# Side-chain chemistry at a nanobody interface with a plasmid partition protein

The target is a plasmid partition protein from Borreliaceae, or possibly one domain of it.

Target sequence: MRMIEGYSFYKVSEAQEILKNKFDYKITKSHLRYKLEVFECYIRIGNIMMIPEDFLKYLTLSLVLFKKNEKYKIEIKKEIKEKMPKFRELIKKG

Starting nanobody, numbered sequentially along the chain: QVQLVETGGGLVQPGGSLRLSCTASGFSISNEFMTWYRQAPGKQRELVAVILPSGRIKNYTDSVRGRFTISRDNTKNMVYLQMNSLKPEDTAVYYCNVYYTDSWGQGTQVTVSS

Predicted starting complex, target first:
């Protein structure tokens, strides 16, 4: 976990553990990377995907709580796009 | 100390309405995803509603969609659940929670009975 100005950022392995431990949701790293690409809810720094905690929350709402709700998935992706510039700026500063 | 306190439950007839309130203390809900869950005796706790920090995006479980409305007042640090057209199957203890945490309040009992 990396923290920048009070915001938490996770690697894929850390996000996988959170999904398993908090949501009892088992997913392989490769499947998780695929979901991150579908939702575009990460920032790439070199070869590393960094996931803002808020975006992990959006992802888990779609994957675990409201699965197969295509309208809700669209709304979540829109929210991620609107908030992404803030987190890209934070990463540049840290 | 972090606390969530649910109020507004009670006994109501089918077709009636109740408004549940959740007061948070010890932290700000302004950046939190807030949820309502319910648990009937002998059943698993189930998600009822979620509201995102801005209040703009909300979702509901299918059994309450169109009857229940989740809302938030970040300045008062409160979350609400307006429950209309209540049915006997809505009878449960209702819990407010911060999404992503295991911090549960005592809940508030809602009983819908003739």
């Amino acid at each position: 976990m990396r923290m920048i100005e009070g915001y938490s950022f996770y690697k894929v392995s850390e996000a996988q553990e959170i999904l398993k431990n908090k949501f009892d949701y088992k997913i392989t790293k490769s499947h998780l990377r695929y979901k991150l690409e579908v939702f575009e809810c990460y920032i790439r720094i070199g070869n590393i995907m960094m996931i803002p905690e808020d975006f992990l929350k959006y992802l888990t709402l779609s994957l675990v709580l409201f699965k197969k709700n295509e309208k809700y998935k669209i709304e979540i992706k829109k929210e991620i796009k609107e908030k992404m510039p803030k987190f890209r700026e934070l990463i540049k500063k840290g | 100390q972090v606390q969530l306190v649910e109020t507004g439950g009670g006994l109501v007839q089918p077709g009636g309405s109740l408004r549940l309130s959740c007061t948070a203390s010890g932290f700000s809900i302004s950046n939190e995803f807030m949820t309502w869950y319910r648990q009937a005796p002998g059943k698993q706790r189930e998600l009822v509603a979620v509201i995102l920090p801005s209040g703009r995006i909300k979702n509901y479980t299918d059994s309450v969609r169109g009857r229940f409305t989740i809302s938030r007042d970040n300045t008062k640090n409160m979350v609400y659940l307006q429950m209309n057209s209540l049915k006997p199957e809505d009878t449960a203890v209702y819990y407010c929670n911060v999404y992503y945490t295991d911090s549960w309040g005592q809940g508030t009992q809602v009983t819908v009975s003739s």

All structures here are computed models of the complex, and the outcomes drawn from them are predictions rather than measurements.

## The binding loops and their target partners

The first variant puts arginine in place of the binder's Phe33 and tryptophan in place of its Tyr100. Phe33, in CDR1, rests against target Lys57, Tyr58 and Leu61. Tyr100, in CDR3, lies among target Ile18, Lys22, Phe23, Glu53 and Lys57, with a backbone hydrogen bond to Lys22. The pair ranks worse than the starting design, which remains the baseline. The variant cannot be placed reliably on the target, so its contacts cannot show which mutation is responsible.

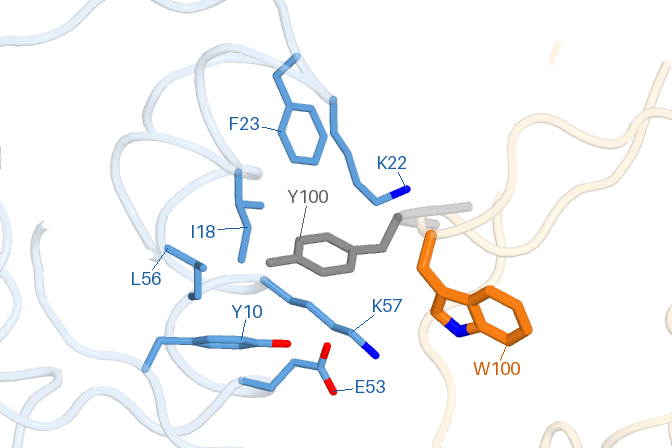
Tryptophan in place of Tyr100, overlaid on the starting pose near target Ile18, Lys22, Phe23 and Lys57, with the old side chain gray, the new one orange and target residues blue. Each close-up shows one of several predicted models, with close polar atoms joined by dashes; only those that persist from model to model count as bonds in the text.

In CDR2, glycine goes in place of Ser54, which only grazes target Glu79. The ranking is essentially unchanged, and serine stays. Glycine makes no lasting contact, and binder Arg56 no longer sits near the like charge of target Lys78. The serine side chain appears to contribute little in this setting.

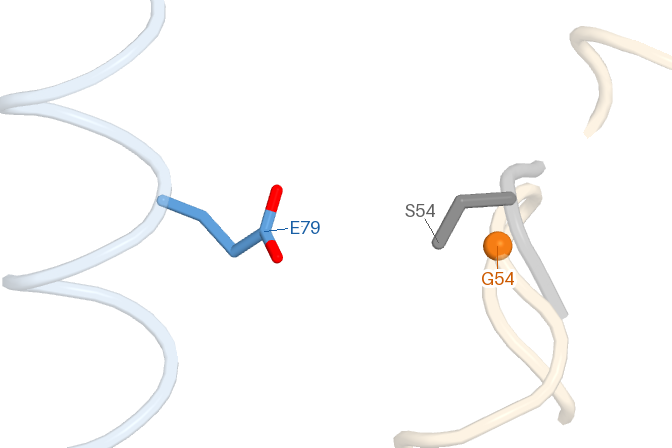
Glycine in place of binder Ser54, beside target Glu79.

Phenylalanine in place of Val50 enlarges a CDR2 side chain that meets target Leu61 and Phe66. This variant underperforms the baseline in silico. Its modeled position is uncertain, although one plausible reading is that a ring cannot fit where the compact valine does.

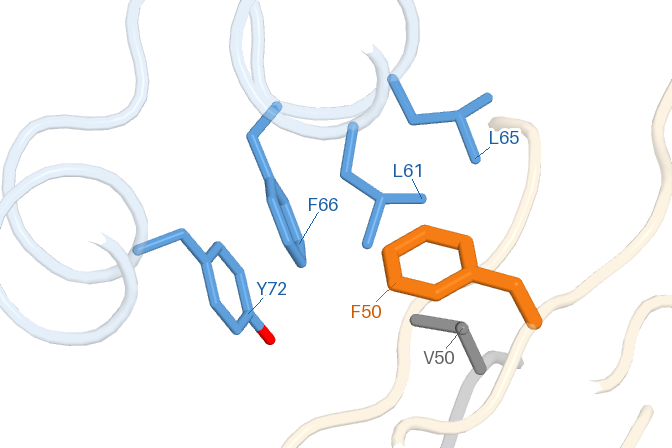
Phenylalanine in place of binder Val50, with target Leu61, Leu65, Phe66 and Tyr72.

Tryptophan in place of Tyr100 now comes alone, at the CDR3 position that touches target Ile18, Lys22, Phe23, Glu53 and Lys57. It ranks better and becomes the baseline. Trp100 keeps Ile18, Lys22, Lys57 and the backbone hydrogen bond, while exchanging Phe23 and Glu53 for target Leu56 and Thr60. Binder Arg56 also loses its proximity to target Lys78, but that brought no gain with Gly54, so the broader indole ring is the likelier cause. The result also implicates Arg33 in the first variant, perhaps because a positive charge is poorly suited beside target Lys57 and Leu61.

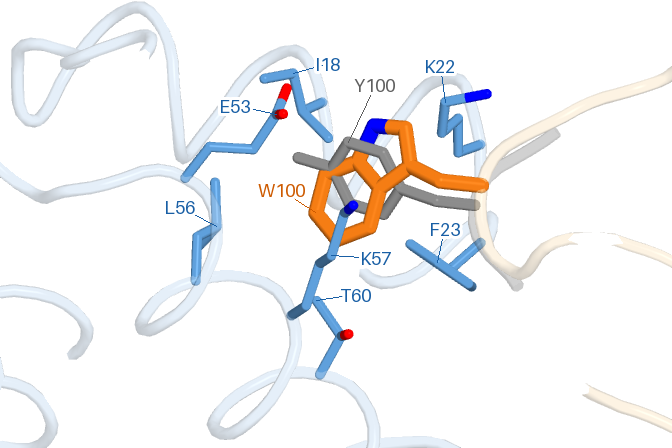
Tryptophan in place of binder Tyr100, among target Ile18, Lys22, Leu56, Lys57 and Thr60.

The next variant combines tyrosine in place of Phe33 with isoleucine in place of Lys58. Binder Phe33 contacts target Lys57, Tyr58 and Leu61, whereas binder Lys58, in CDR2, only brushes target Tyr72. The combination ranks worse. Tyr33 retains the old contacts and adds a hydrogen bond to the backbone of target Asp54, and Ile58 reaches target Phe66 and Tyr72. These apparent gains do not explain the decline, which cannot be assigned to either mutation.

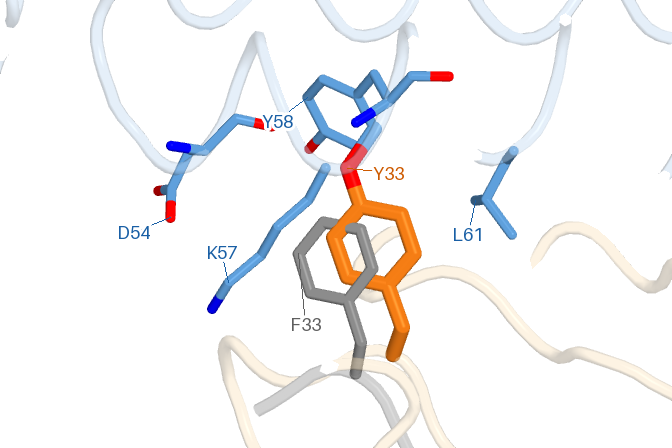
Tyrosine in place of binder Phe33, with target Asp54, Lys57, Tyr58 and Leu61.

## CDR2 and the surface around target Tyr72

Methionine in place of Leu52 alters a binder residue that leans on target Tyr58. The variant ranks about level with the baseline and is not retained. Met52 keeps Tyr58 and extends to target Tyr72, a gain possibly offset by the cost of ordering a more flexible chain.

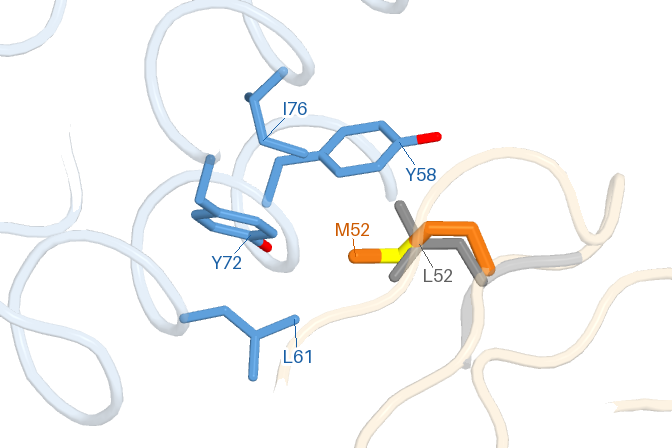
Methionine in place of binder Leu52, with target Tyr58, Leu61, Tyr72 and Ile76.

Binder Asn59 lies against the rings of target Phe66 and Tyr72. With tyrosine in place of Asn59, the ranking hardly moves, and the baseline stands. Tyr59 holds Phe66 but gives up Tyr72, which instead forms a hydrogen bond with the backbone of binder Lys58. The loss and gain may roughly cancel.

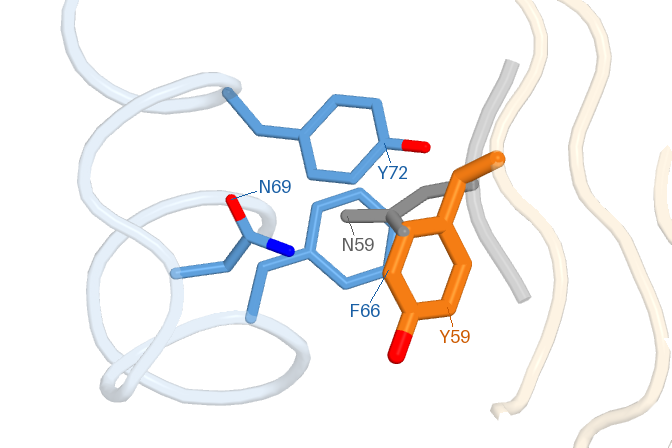
Tyrosine in place of binder Asn59, near target Phe66, Asn69 and Tyr72.

Threonine in place of Ile57 and methionine in place of Asn59 come together. In the baseline, Ile57 touches target Tyr72 and Glu79, and Asn59 touches target Phe66 and Tyr72. This variant outperforms the baseline in silico by a wide margin, and both mutations are carried forward. Thr57 lies against Glu79 and hydrogen bonds to it, while Met59 spans Phe66, Tyr72 and target Ile76.

Other contacts shift as well. Binder Leu52 meets target Glu79, which loses its salt bridge to binder Arg56. The backbone of binder Tyr60 gains a hydrogen bond to target Tyr72, and Trp100 trades its packing with target Thr60 for a hydrogen bond. A hydroxyl plausibly suits the glutamate, and a pliable nonpolar chain the hydrophobic patch, but neither mutation can be credited alone.

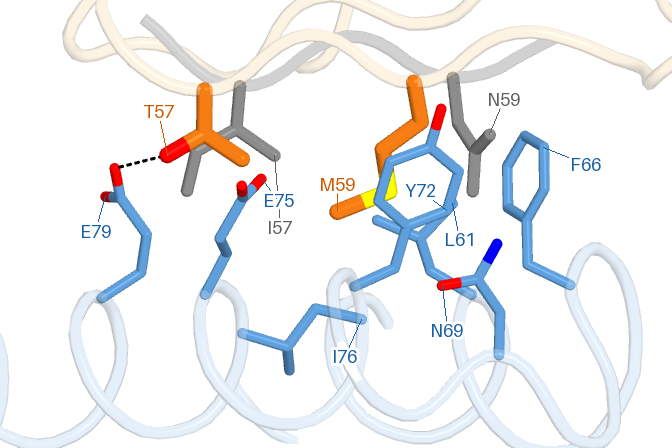
Threonine in place of binder Ile57 and methionine in place of Asn59, with target Phe66, Tyr72, Ile76 and Glu79.

## CDR3 and the edge of CDR2

Asparagine in place of Tyr99 shortens a CDR3 residue that contacts target Phe23, Lys57, Leu61 and Leu65 and hydrogen bonds to Thr60. The variant ranks far worse. Asn99 touches only Lys57, and the losses spread: binder Phe33 parts from target Tyr58, and Trp100 loses target Glu53 and its bond to Thr60. A short polar amide probably leaves the hydrophobic surface here uncovered.

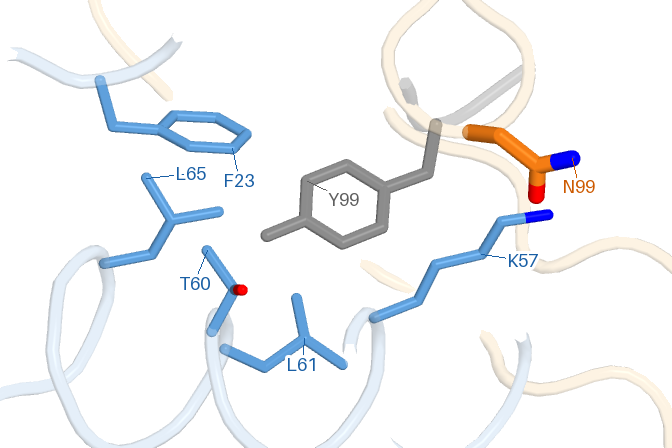
Asparagine in place of binder Tyr99, with target Phe23, Lys57, Thr60, Leu61 and Leu65.

Leucine in place of Pro53 changes a CDR2 residue with no persistent target contact. In silico, it underperforms. Leu53 makes only glancing contact with target Tyr58 and Lys83, which does not account for the result. Proline restricts the backbone and may help to hold this loop in shape.

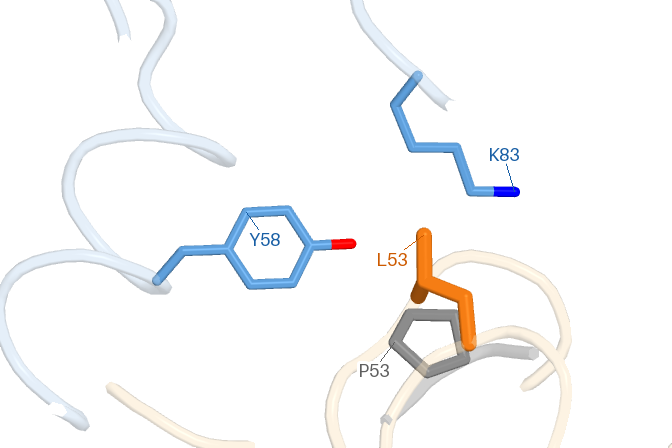
Leucine in place of binder Pro53, near target Tyr58 and Lys83.

Next comes glutamate in place of Trp100. In the current baseline, this tryptophan touches target Ile18, Lys22, Phe23, Glu53, Leu56 and Lys57, and hydrogen bonds to Thr60 and, through its backbone, to Lys22. The mutation ranks worse. Glu100 forms a salt bridge with Lys22 and still meets Phe23 and Lys57, but the remaining contacts disappear. The charge pair seems insufficient to replace the broad surface of the ring.

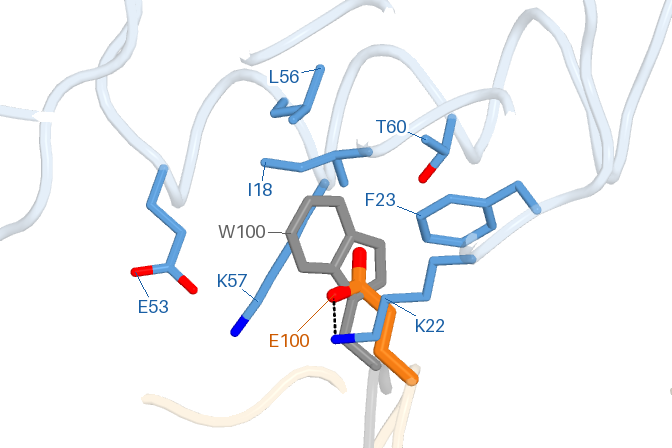
Glutamate in place of binder Trp100, with target Ile18, Lys22, Phe23, Leu56 and Lys57.

Arginine in place of Tyr99 brings a long, charged chain to the binder position that engages target Phe23, Lys57, Thr60, Leu61 and Leu65. It underperforms heavily in silico. Arg99 keeps only Phe23, and binder Trp100 loses its hydrogen bond to Thr60. Length alone appears inadequate, probably because a positive charge matches neither the leucines nor the neighboring lysine.

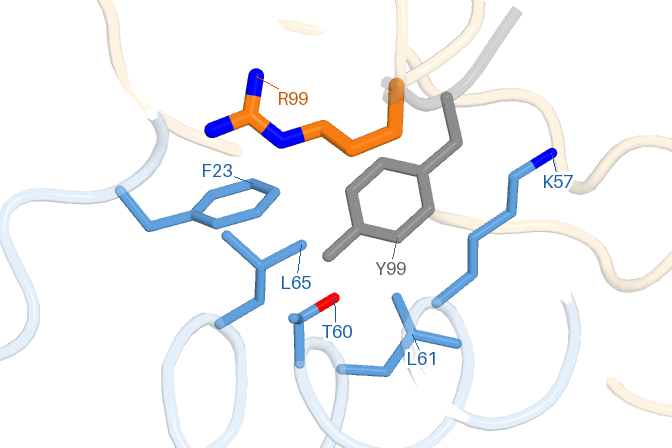
Arginine in place of binder Tyr99, among target Phe23, Lys57, Thr60, Leu61 and Leu65.

Asparagine in place of Met59 and tyrosine in place of Trp100 restore two starting residues. Met59 covers target Phe66, Tyr72 and Ile76, while Trp100 occupies the site bounded by target Ile18, Lys22, Leu56 and Thr60. Together the reversions rank far worse. Asn59 does not reach Ile76, Tyr100 lacks the Leu56 contact and the Thr60 bond, and the backbone bond from binder Tyr60 to Tyr72 is gone. Binder Thr57, still present, does not sustain the ranking by itself, though the share of each reversion is unresolved.

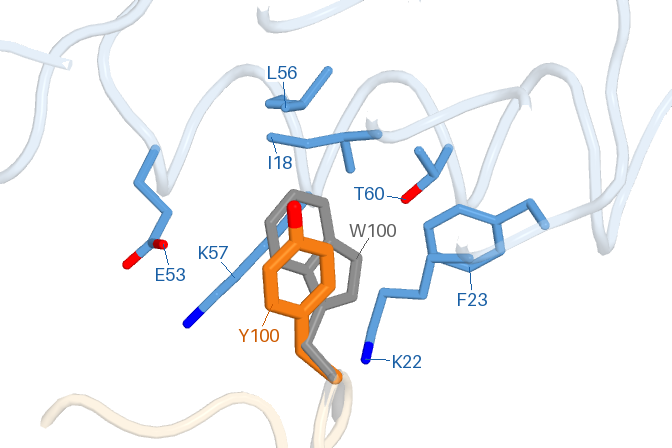
Tyrosine in place of binder Trp100, with target Ile18, Lys22, Phe23, Leu56 and Thr60.

Isoleucine in place of Tyr99 removes both the ring that meets target Phe23, Lys57, Leu61 and Leu65 and the hydroxyl available to bond with Thr60. The variant ranks on a par with the baseline, which keeps its tyrosine. Ile99 preserves the contacts with Lys57, Leu61 and Leu65, although binder Thr57 no longer presses against target Glu79 and Trp100 loses its backbone bond to target Lys22. Since asparagine and arginine both lose the leucines, nonpolar cover of Leu61 and Leu65 seems to matter more than aromaticity or the hydrogen bond.

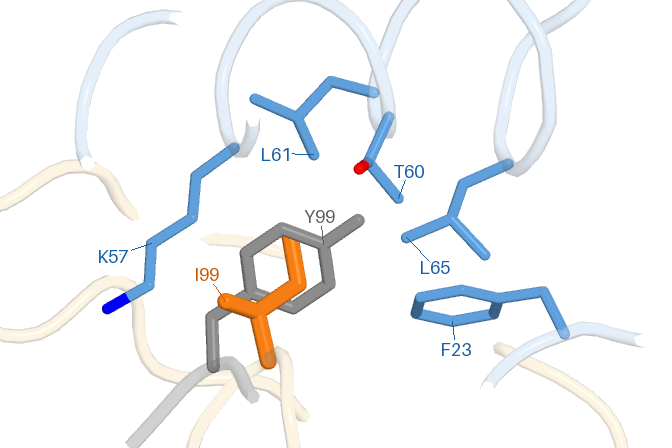
Isoleucine in place of binder Tyr99, beside target Phe23, Lys57, Thr60, Leu61 and Leu65.

## CDR1 and the surface around target Lys57

Tryptophan in place of Phe33 is paired with aspartate in place of Trp100. Both outgoing binder residues touch target Lys57, with Phe33 also against Tyr58 and Leu61, and Trp100 against Ile18, Lys22, Phe23, Glu53 and Leu56. The ranking is far worse. Trp33 has the same partners as phenylalanine, whereas Asp100 retains only Phe23 and Lys22, forming a salt bridge with the latter. Binder Tyr99 loses target Phe23, and Met59 gains target Leu61. The resemblance to the Glu100 variant suggests that losing the indole at position 100 contributes, but a cost from Trp33 cannot be excluded.

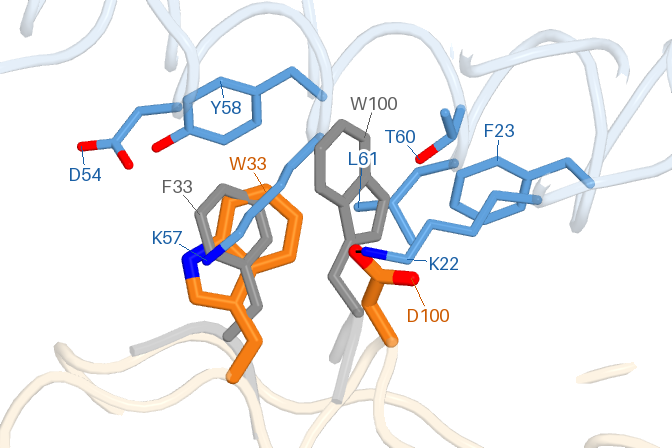
Tryptophan in place of binder Phe33 and aspartate in place of Trp100, with target Lys22, Phe23, Lys57, Tyr58 and Leu61.

Isoleucine in place of Phe33 sets a smaller, branched side chain where the ring meets target Lys57, Tyr58 and Leu61. This variant outperforms the baseline in silico and replaces it. Ile33 keeps the same partners, and binder Pro53 now settles against target Tyr58. The more compact residue may let CDR2 approach while keeping the patch covered.

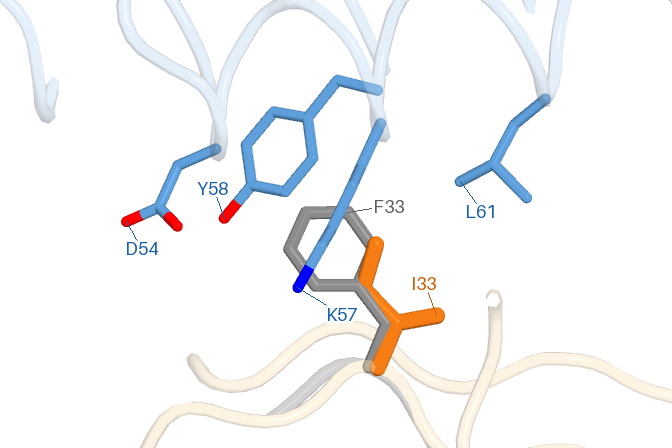
Isoleucine in place of binder Phe33, near target Asp54, Lys57, Tyr58 and Leu61.

## The interface as a whole

The best design overall carries isoleucine in place of Phe33, threonine in place of Ile57, methionine in place of Asn59 and tryptophan in place of Tyr100. It ranks far better than the starting nanobody, and its interface is predicted with confidence.

Final sequence: QVQLVETGGGLVQPGGSLRLSCTASGFSISNEIMTWYRQAPGKQRELVAVILPSGRTKMYTDSVRGRFTISRDNTKNMVYLQMNSLKPEDTAVYYCNVYWTDSWGQGTQVTVSS

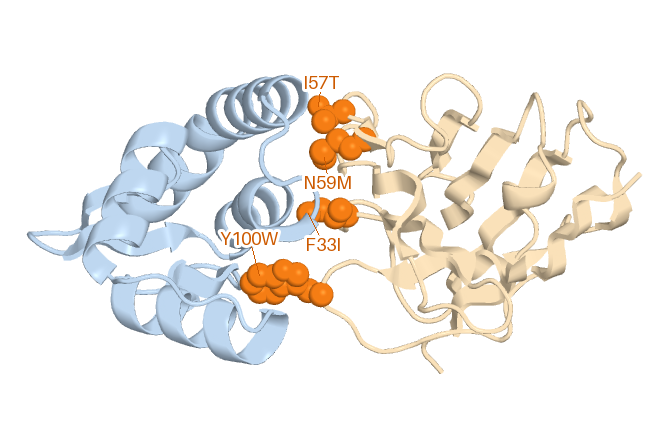
The final complex, with the target pale blue, the binder pale orange and the side chains that differ from the start as orange spheres.

The predictions favor a binder that covers the target's nonpolar surface with closely fitted side chains. In CDR3, position 100 does best with tryptophan, reaching from target Ile18 and Lys22 to Leu56 and Thr60. Position 99 needs hydrophobic contact with target Leu61 and Leu65, which tyrosine and isoleucine supply about equally well. In CDR1, isoleucine is preferred to phenylalanine at position 33, against target Tyr58 and Leu61.

In CDR2, the favored pairing is Met59 across target Phe66, Tyr72 and Ile76, with Thr57 bonded to target Glu79, while Val50 and Pro53 are worth keeping. The model also retains framework Leu47 against target Leu65 and Phe66, and salt bridges from binder Glu32 to target Lys57 and binder Arg56 to target Glu82, although no variant tests these.

The predictions disfavor asparagine or arginine at binder position 99, a bulky ring at 50, leucine at 53 and, by inference, arginine at 33. They also disfavor exchanging the tryptophan at 100 for an acidic residue, even when that creates a salt bridge with target Lys22.